Designing a minibinder against a DUF541 protein

The target is a DUF541 domain-containing protein from Natrialbaceae.

Target sequence: MEFAVSRDGRALVTLHEGSDTTARDEARATFVDALEALEADGPIVEWEITHVEIHELPTAPFEPYTVELAFVATVVVEADSADRAVNAGATTIDEALAAADVGTISYTSAPTASAG

Starting binder sequence: EEDLEAYFRALYRIVIRRLARRAAGGGGRAGAASAAEIRIAARFAMRLLRRLEREARSKDVSPRERRRIEKKMRLMRILLRAAKQIIDEDEDQ

Here is the predicted structure of the unmutated complex.
Amino acid sequence: MEFAVSRDGRALVTLHEGSDTTARDEARATFVDALEALEADGPIVEWEITHVEIHELPTAPFEPYTVELAFVATVVVEADSADRAVNAGATTIDEALAAADVGTISYTSAPTASAG
Amino acid sequence: EEDLEAYFRALYRIVIRRLARRAAGGGGRAGAASAAEIRIAARFAMRLLRRLEREARSKDVSPRERRRIEKKMRLMRILLRAAKQIIDEDEDQ
């Protein structure tokens, strides 16, 4: 049985270039590029960025910006039950985002599964 | 960037958020979509699904792109089933 499995998370993206006025858009673009690659070549089927905030401002010129992005990512997995699907899907999302190396990823809620 | 993709994203957002609220045992009500909005989004997502089905059968699509398209089609079918269930529950009130 196929299940859609989603996780809500946060990404902390470090920008080595940018400005106070462009940091959010630049971080979003960086994370979008990674998510689009995972959609094309990896297991992510759909995603949404739900919130973008500057996490830390640099205290000196040319120090990097840190931006926080809240997101949802969804994969489709084959499993015998919702509980197995949730575990397999959560692992798949975690491994894919870790491999993308775009920043520090944490997850903010229990994963959810829906049967097809 | 077609209008059909926007309706698919709307359907995705509606369904995933409703499932998350059910799993968490209720909670917030902000941004809840009506059954009418879900019906509209589902109708256009079906048009996108049919287009993707045709693209997946095309000889001009690489195996890599076909796999990507097939993943999206699987998610769309799951979301459309969930949307139907939400609509049916609303009508049974």

All structures and outcomes described here come from computation, and none has been measured experimentally.

Candidate 1. What happens when the binder changes Phe8 to Asn, Lys71 to Thr and Ile78 to Pro? Phe8, in helix 1, rests against target Glu46. In helix 3, Lys71 hydrogen-bonds to the target backbone at Glu39 and Gly42, while Ile78 covers target Glu2, Phe3, Ala4, Val76, Ser114 and Gly116.

Result: Predicted binding is weaker than for the starting design, which remains the incumbent. No reliable binding arrangement emerges. Proline may distort the helix, though any of the changes could contribute.

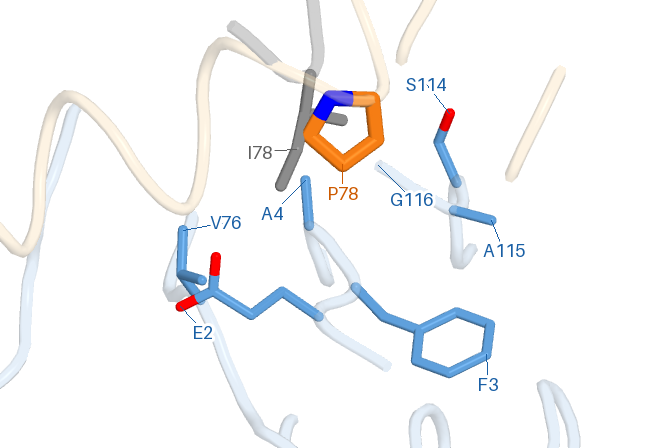
Ile78 to Pro is overlaid on the earlier pose, with the old side chain gray, the new one orange and target residues, including Phe3 and Val76, blue. Dashes in these pictures mark polar contacts in a single prediction; the discussion ignores those that don't recur across predictions.

Candidate 2. How does the binder fare with Ala20 to Tyr, Lys72 to Ile and Ile78 to Met? Ala20, in helix 1, grazes target Thr112. Lys72, in helix 3, forms salt bridges with target Glu39 and Glu46, and Ile78 covers the patch around target Val76.

Result: The candidate underperforms in silico and cannot be placed with confidence. Lost charge pairing or a poorer fit of the new side chains could be responsible.

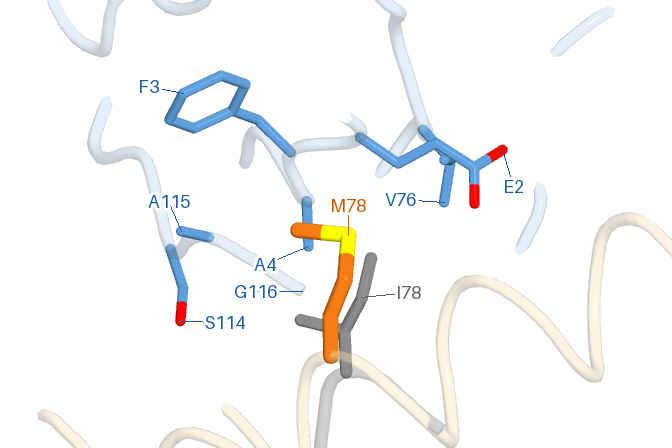
Ile78 to Met is overlaid on the earlier pose beside target Phe3, Val76 and Ser114.

Candidate 3. What follows from Lys71 to Leu and Leu75 to Ile in helix 3? Both original residues touch target Val45. Lys71 also makes its backbone hydrogen bonds, and Leu75 reaches target Glu46, Thr74 and Val76.

Result: The calculation disfavors the pair and finds no dependable pose. Leucine's side chain cannot donate hydrogen bonds, and isoleucine branches nearer the backbone than leucine, so either change might spoil the fit.

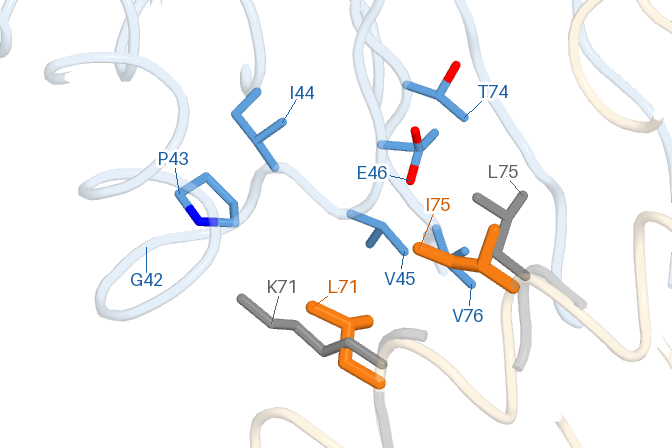
Lys71 to Leu and Leu75 to Ile are superimposed on the earlier pose near target Gly42, Val45 and Val76.

Candidate 4. What does Ile16 to Phe do in helix 1? The isoleucine makes only glancing contact with target Ser6, Val72 and Thr74.

Result: Predicted binding is essentially unchanged, and the incumbent stays. Phe16 lies against target Ala4, Ser6 and Thr112, but binder Arg13 and Leu75 lose their packing against target Glu48 and Val76, respectively. Gains and losses may cancel.

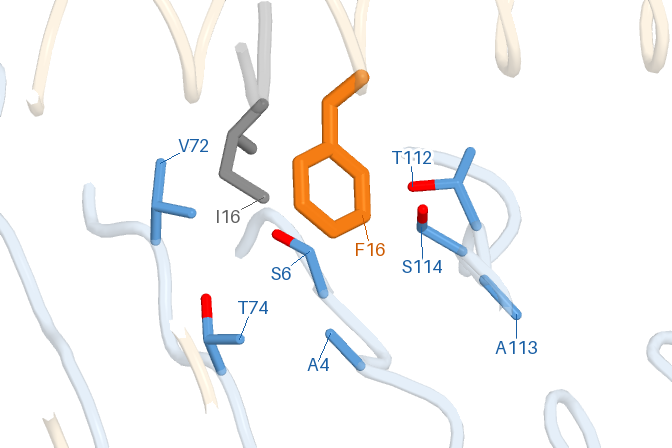
Ile16 to Phe is shown with target Ala4, Ser6 and Thr112.

Candidate 5. What comes of Tyr12 to Leu, Arg29 to Gly and Lys71 to Arg? Tyr12, in helix 1, touches target Glu46 and hydrogen-bonds to target Thr74. Arg29 sits in a loop without lasting target contact, and Lys71 bonds to the target backbone at Glu39 and Gly42.

Result: Predicted binding is much stronger, and this candidate becomes the incumbent. Leu12 keeps the Glu46 contact without the hydrogen bond, and Gly29 stays clear of the target. Arg71 bonds to the target backbone at Glu39 and Ala40 and still touches target Val45. Elsewhere, binder Glu5 approaches the like-charged target Glu46, and binder Arg13 stops packing against target Glu48. Arginine's several donors may suit the backbone carbonyls, and leucine may fit better than a ring, but their contributions are not separated here.

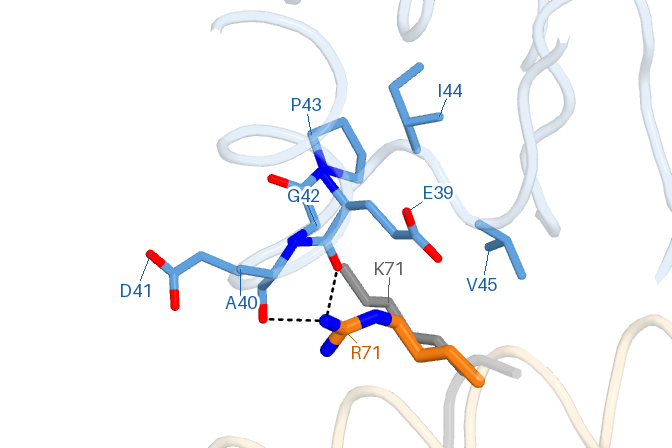
Lys71 to Arg appears beside target Glu39, Ala40 and Val45.

Candidate 6. How does Leu12 to Phe compare? The binder's leucine rests on target Glu46.

Result: This change is predicted to be strongly deleterious. Phe12 leans on target Thr74 instead, and binder Glu5 is no longer near target Glu46. The contacts alone do not explain so large a loss. A rigid ring may fit poorly here, which would also agree with the gain when tyrosine is replaced.

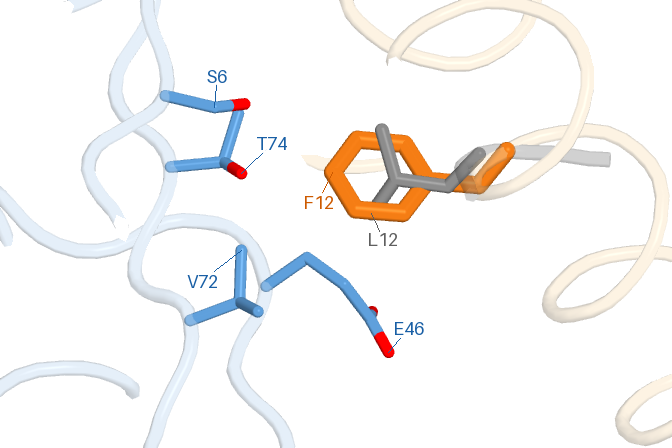
Leu12 to Phe is drawn with target Glu46 and Thr74.

Candidate 7. What is the effect of Ile16 to Arg? In the incumbent, Ile16 sits against target Ser6.

Result: Predicted binding is improved, and the change is carried forward. Arg16 lies along target Ser6 and Val72 and forms a salt bridge with target Asp8. That charge pairing, available to neither isoleucine nor phenylalanine, is the likely benefit.

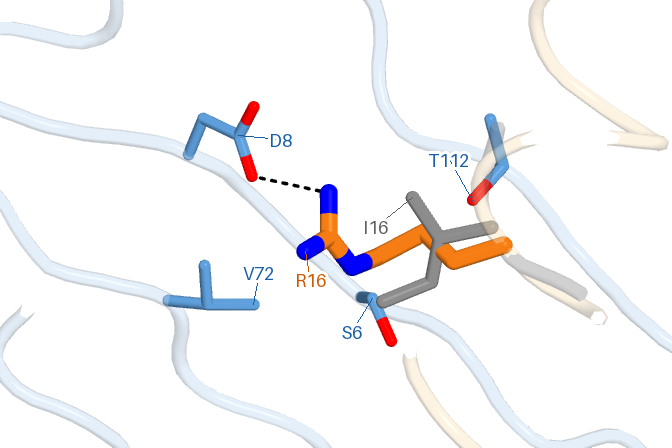
Ile16 to Arg is shown near target Ser6, Asp8 and Val72.

Candidate 8. What if helix 3 takes Arg64 to Asn, Arg74 to Lys and Ile78 to Asn? Arg64 forms a salt bridge with target Asp41, Arg74 forms one with target Glu2, and Ile78 covers the patch around target Phe3 and Val76.

Result: Predicted binding is greatly reduced, with no trustworthy model of the complex. Lysine keeps the charge at position 74, so the likelier causes are the lost charge at 64 and a polar amide at 78 facing a partly hydrophobic surface.

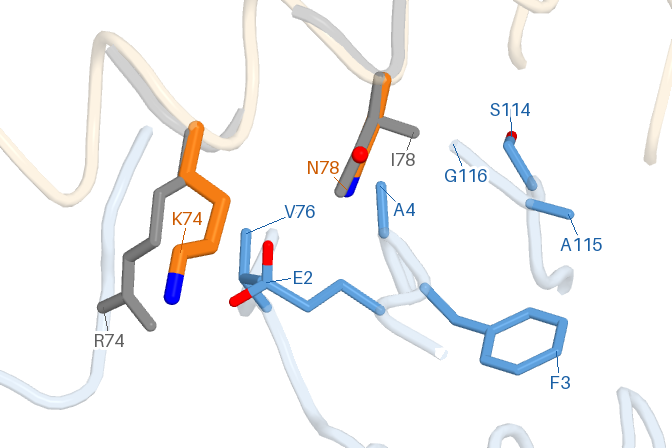
Ile78 to Asn and Arg74 to Lys are overlaid on the earlier pose near target Glu2, Phe3 and Val76.

Candidate 9. How do Arg16 to Lys and Ala20 to Glu fare together? Arg16 contacts target Ser6, Val72 and Asp8, while Ala20 just reaches target Thr112.

Result: The pair is predicted to be neutral and is not kept. Lys16 preserves arginine's contacts, including the salt bridge, suggesting that either positive residue can serve. Glu20 meets target Thr112 but lies near target Asp8, where repulsion may offset the added packing.

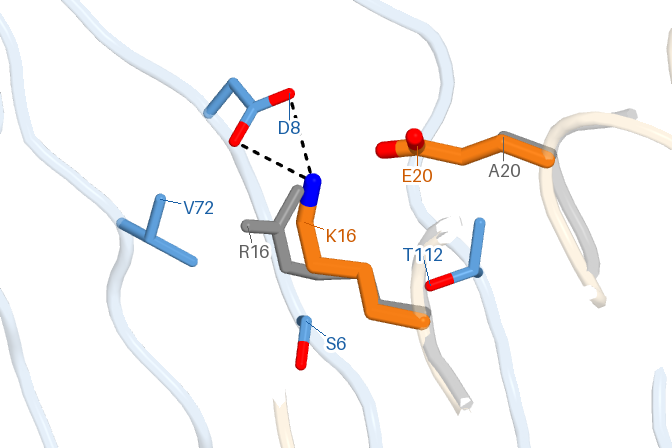
Arg16 to Lys and Ala20 to Glu appear with target Ser6, Asp8 and Thr112.

Candidate 10. What about Ala20 to Leu alone? The binder's alanine only brushes target Thr112.

Result: The candidate roughly matches the incumbent in silico and is set aside. Leu20 makes fuller contact with that threonine, but extra packing here appears to be worth little.

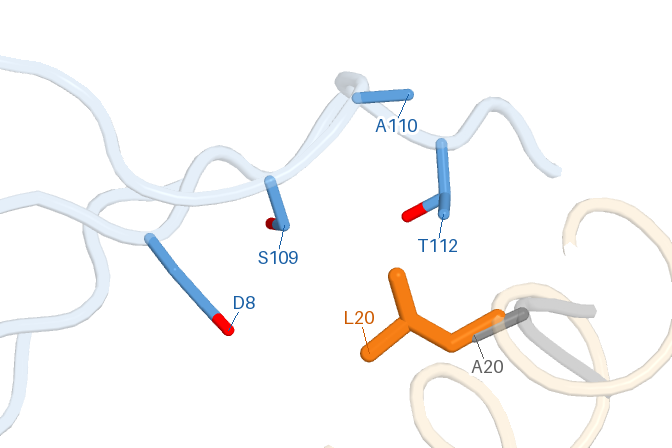
Ala20 to Leu is drawn beside target Asp8 and Thr112.

Candidate 11. What happens with Arg71 to Ile and Arg81 to Tyr? Both helix 3 arginines hydrogen-bond to the target backbone, Arg71 at Glu39 and Ala40, and Arg81 at Gly116.

Result: The calculation strongly disfavors this candidate, and its placement is uncertain. Losing two positively charged hydrogen-bond donors against an acidic target is a plausible cause, although neither change is tested alone.

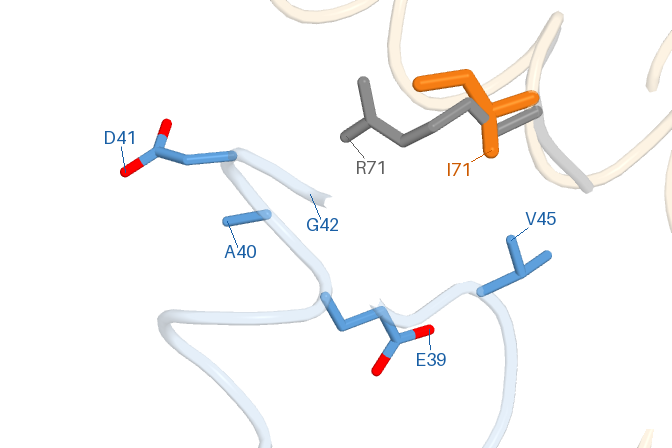
Arg71 to Ile is superimposed on the earlier pose beside target Glu39, Ala40 and Val45.

Candidate 12. What do Tyr7 to Gly and Leu19 to Glu do in helix 1? Tyr7 has no persistent target contact, and Leu19 rests against target Ser114.

Result: The candidate outperforms the incumbent in silico and replaces it. Gly7 makes no lasting contact either, and Glu19 still touches target Ser114. The contacts leave the gain unexplained, and it cannot be assigned to either change.

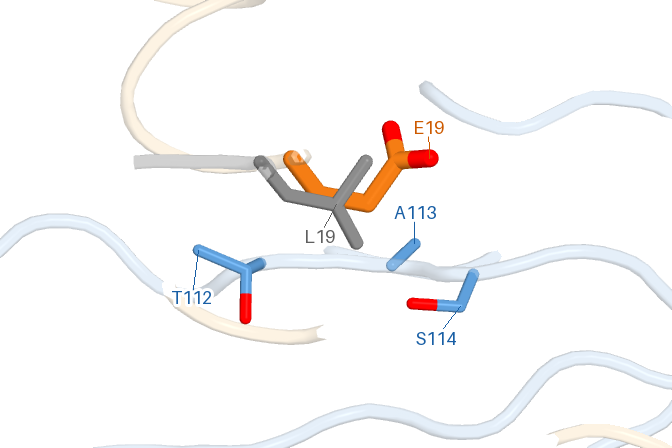
Leu19 to Glu is shown with target Thr112, Ala113 and Ser114.

Candidate 13. Does Arg9 to Lys matter? This helix 1 arginine lightly touches target Glu46.

Result: Predicted binding is about the same, so Arg9 stays. Lys9 makes equally faint contact, and the exchange probably matters little because it preserves the charge.

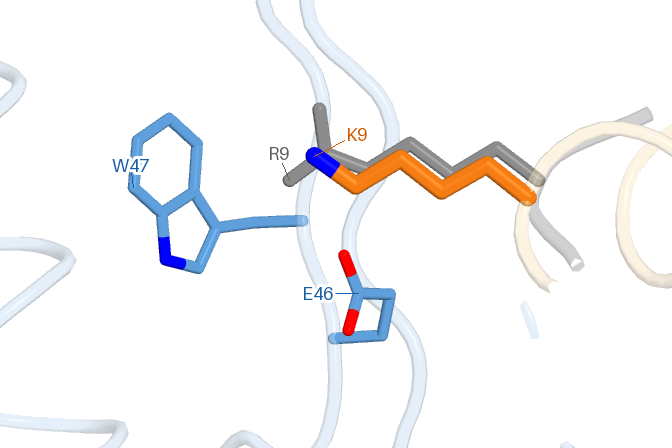
Arg9 to Lys appears near target Glu46 and Trp47.

Candidate 14. How does the binder respond to Ile40 to Glu and Ala42 to Met? Both lie in its helix 2 and make no sustained contact with the target.

Result: The calculation has no clear preference, and the incumbent stands. Neither new side chain engages the target, which probably accounts for the tolerance.

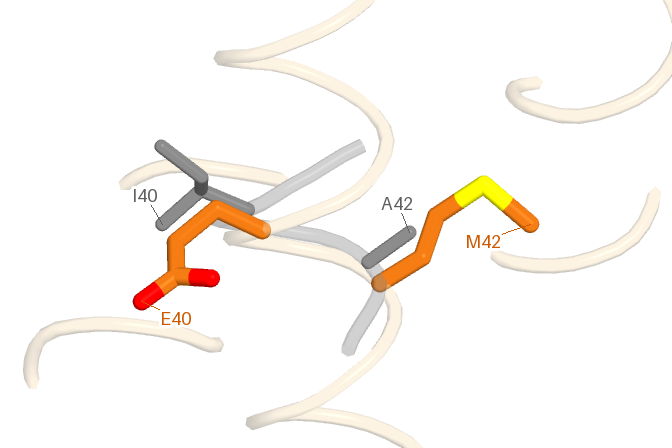
Ile40 to Glu and Ala42 to Met are shown with no target residue close enough to draw.

Candidate 15. What follows from Arg68 to Tyr and Ile78 to His in helix 3? Arg68 lies against target Glu39 and Ala40, forming a salt bridge with the glutamate. Ile78 contacts target Glu2, Phe3, Val76 and Gly116.

Result: Predicted binding is much weaker, and no convincing pose is found. Tyrosine cannot keep the salt bridge, and histidine puts a polar ring in place of an aliphatic side chain. Either could be costly.

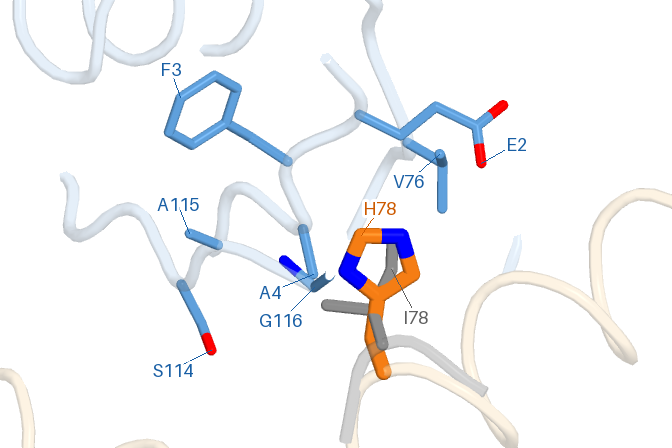
Ile78 to His is drawn among target Glu2, Phe3, Val76 and Gly116.

Candidate 16. What comes of Glu19 to Val and Arg68 to His? Glu19 touches target Ser114, while Arg68 pairs with target Glu39 and rests on target Ala40.

Result: The combination is predicted to be deleterious. Val19 retains the serine contact. His68 touches target Glu39 and bonds to its backbone, but lacks the salt bridge and the alanine contact. Binder Ile78 trades target Gly116 for Ala115. The missing charge pair would fit both this candidate and the previous one, though valine may contribute.

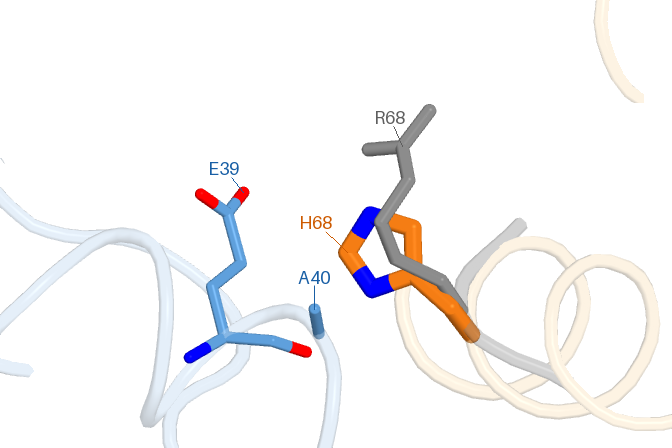
Arg68 to His appears beside target Glu39 and Ala40.

Candidate 17. How do Phe8 to Met and Arg9 to Lys compare with the incumbent? Phe8 sits against target Glu46, which Arg9 only skims.

Result: Predicted binding is effectively unchanged, and neither change is kept. Both new residues contact target Glu46, Lys9 with a salt bridge. Binder Lys72 gains a salt bridge to target Glu39, while binder Leu75 loses contact with target Thr74. The lost packing may balance the new charge pairs.

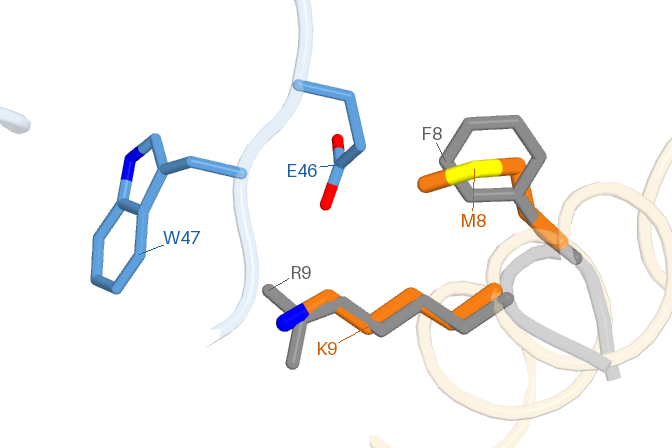
Arg9 to Lys and Phe8 to Met are shown with target Glu46 and Trp47.

Candidate 18. What is the effect of Arg9 to Met and Leu12 to Glu? Leu12 lies against target Glu46, and Arg9 grazes it.

Result: The candidate underperforms in silico. Met9 contacts target Glu46 and Glu48, while Glu12 hydrogen-bonds to target Thr74 and gives up leucine's packing. Removing a positive charge and adding a negative one beside this acidic strand probably outweighs the new contacts.

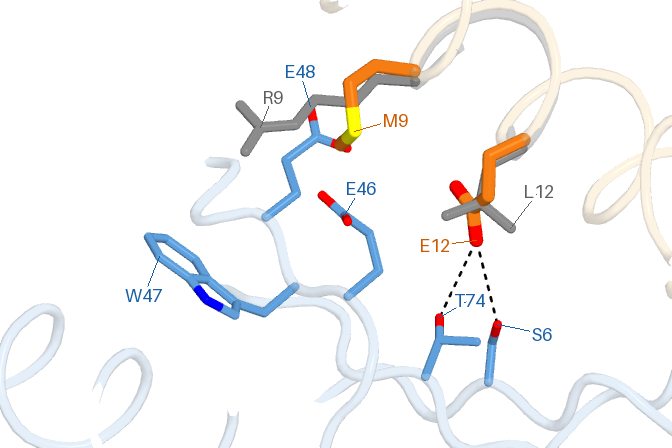
Leu12 to Glu and Arg9 to Met are drawn near target Glu46, Glu48 and Thr74.

The best design overall is candidate 12, with predicted binding much stronger than at the start. It carries Tyr7 to Gly, Tyr12 to Leu, Ile16 to Arg, Leu19 to Glu, Arg29 to Gly and Lys71 to Arg.

Final binder sequence: EEDLEAGFRALLRIVRRREARRAAGGGGGAGAASAAEIRIAARFAMRLLRRLEREARSKDVSPRERRRIERKMRLMRILLRAAKQIIDEDEDQ

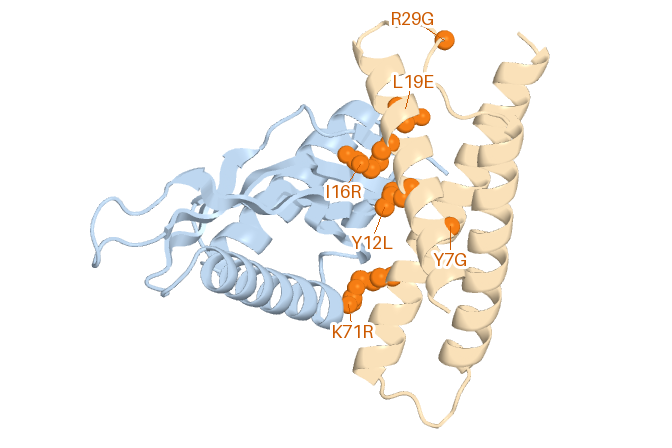
The final complex shows the target in pale blue and the binder in pale orange, with side chains that differ from the start as orange spheres.

Against this target, the predictions favor aliphatic packing flanked by long, positive side chains on binder helices 1 and 3. In helix 3, Arg64, Arg68 and Arg74 pair with target Asp41, Glu39 and Glu2, respectively, while Arg71 and Arg81 bond to the target backbone. Binder Leu75 and Ile78 cover the surface around target Val45, Val76 and Phe3. Support for these residues comes from combined changes, so their individual importance is uncertain.

In helix 1, single changes give clearer evidence for leucine at position 12 and for arginine at 16, reaching target Asp8, with lysine an apparent alternative. Binder Arg13 pairs with target Glu48, and Gly7 and Glu19 are favored together for unclear reasons. Binder positions 8, 9, 20, 40 and 42 tolerate some substitutions without predicted gain.

The calculations argue against phenylalanine at binder position 12, and against combinations that put an acid there, remove positive interface residues from helix 3 or replace Leu75 or Ile78.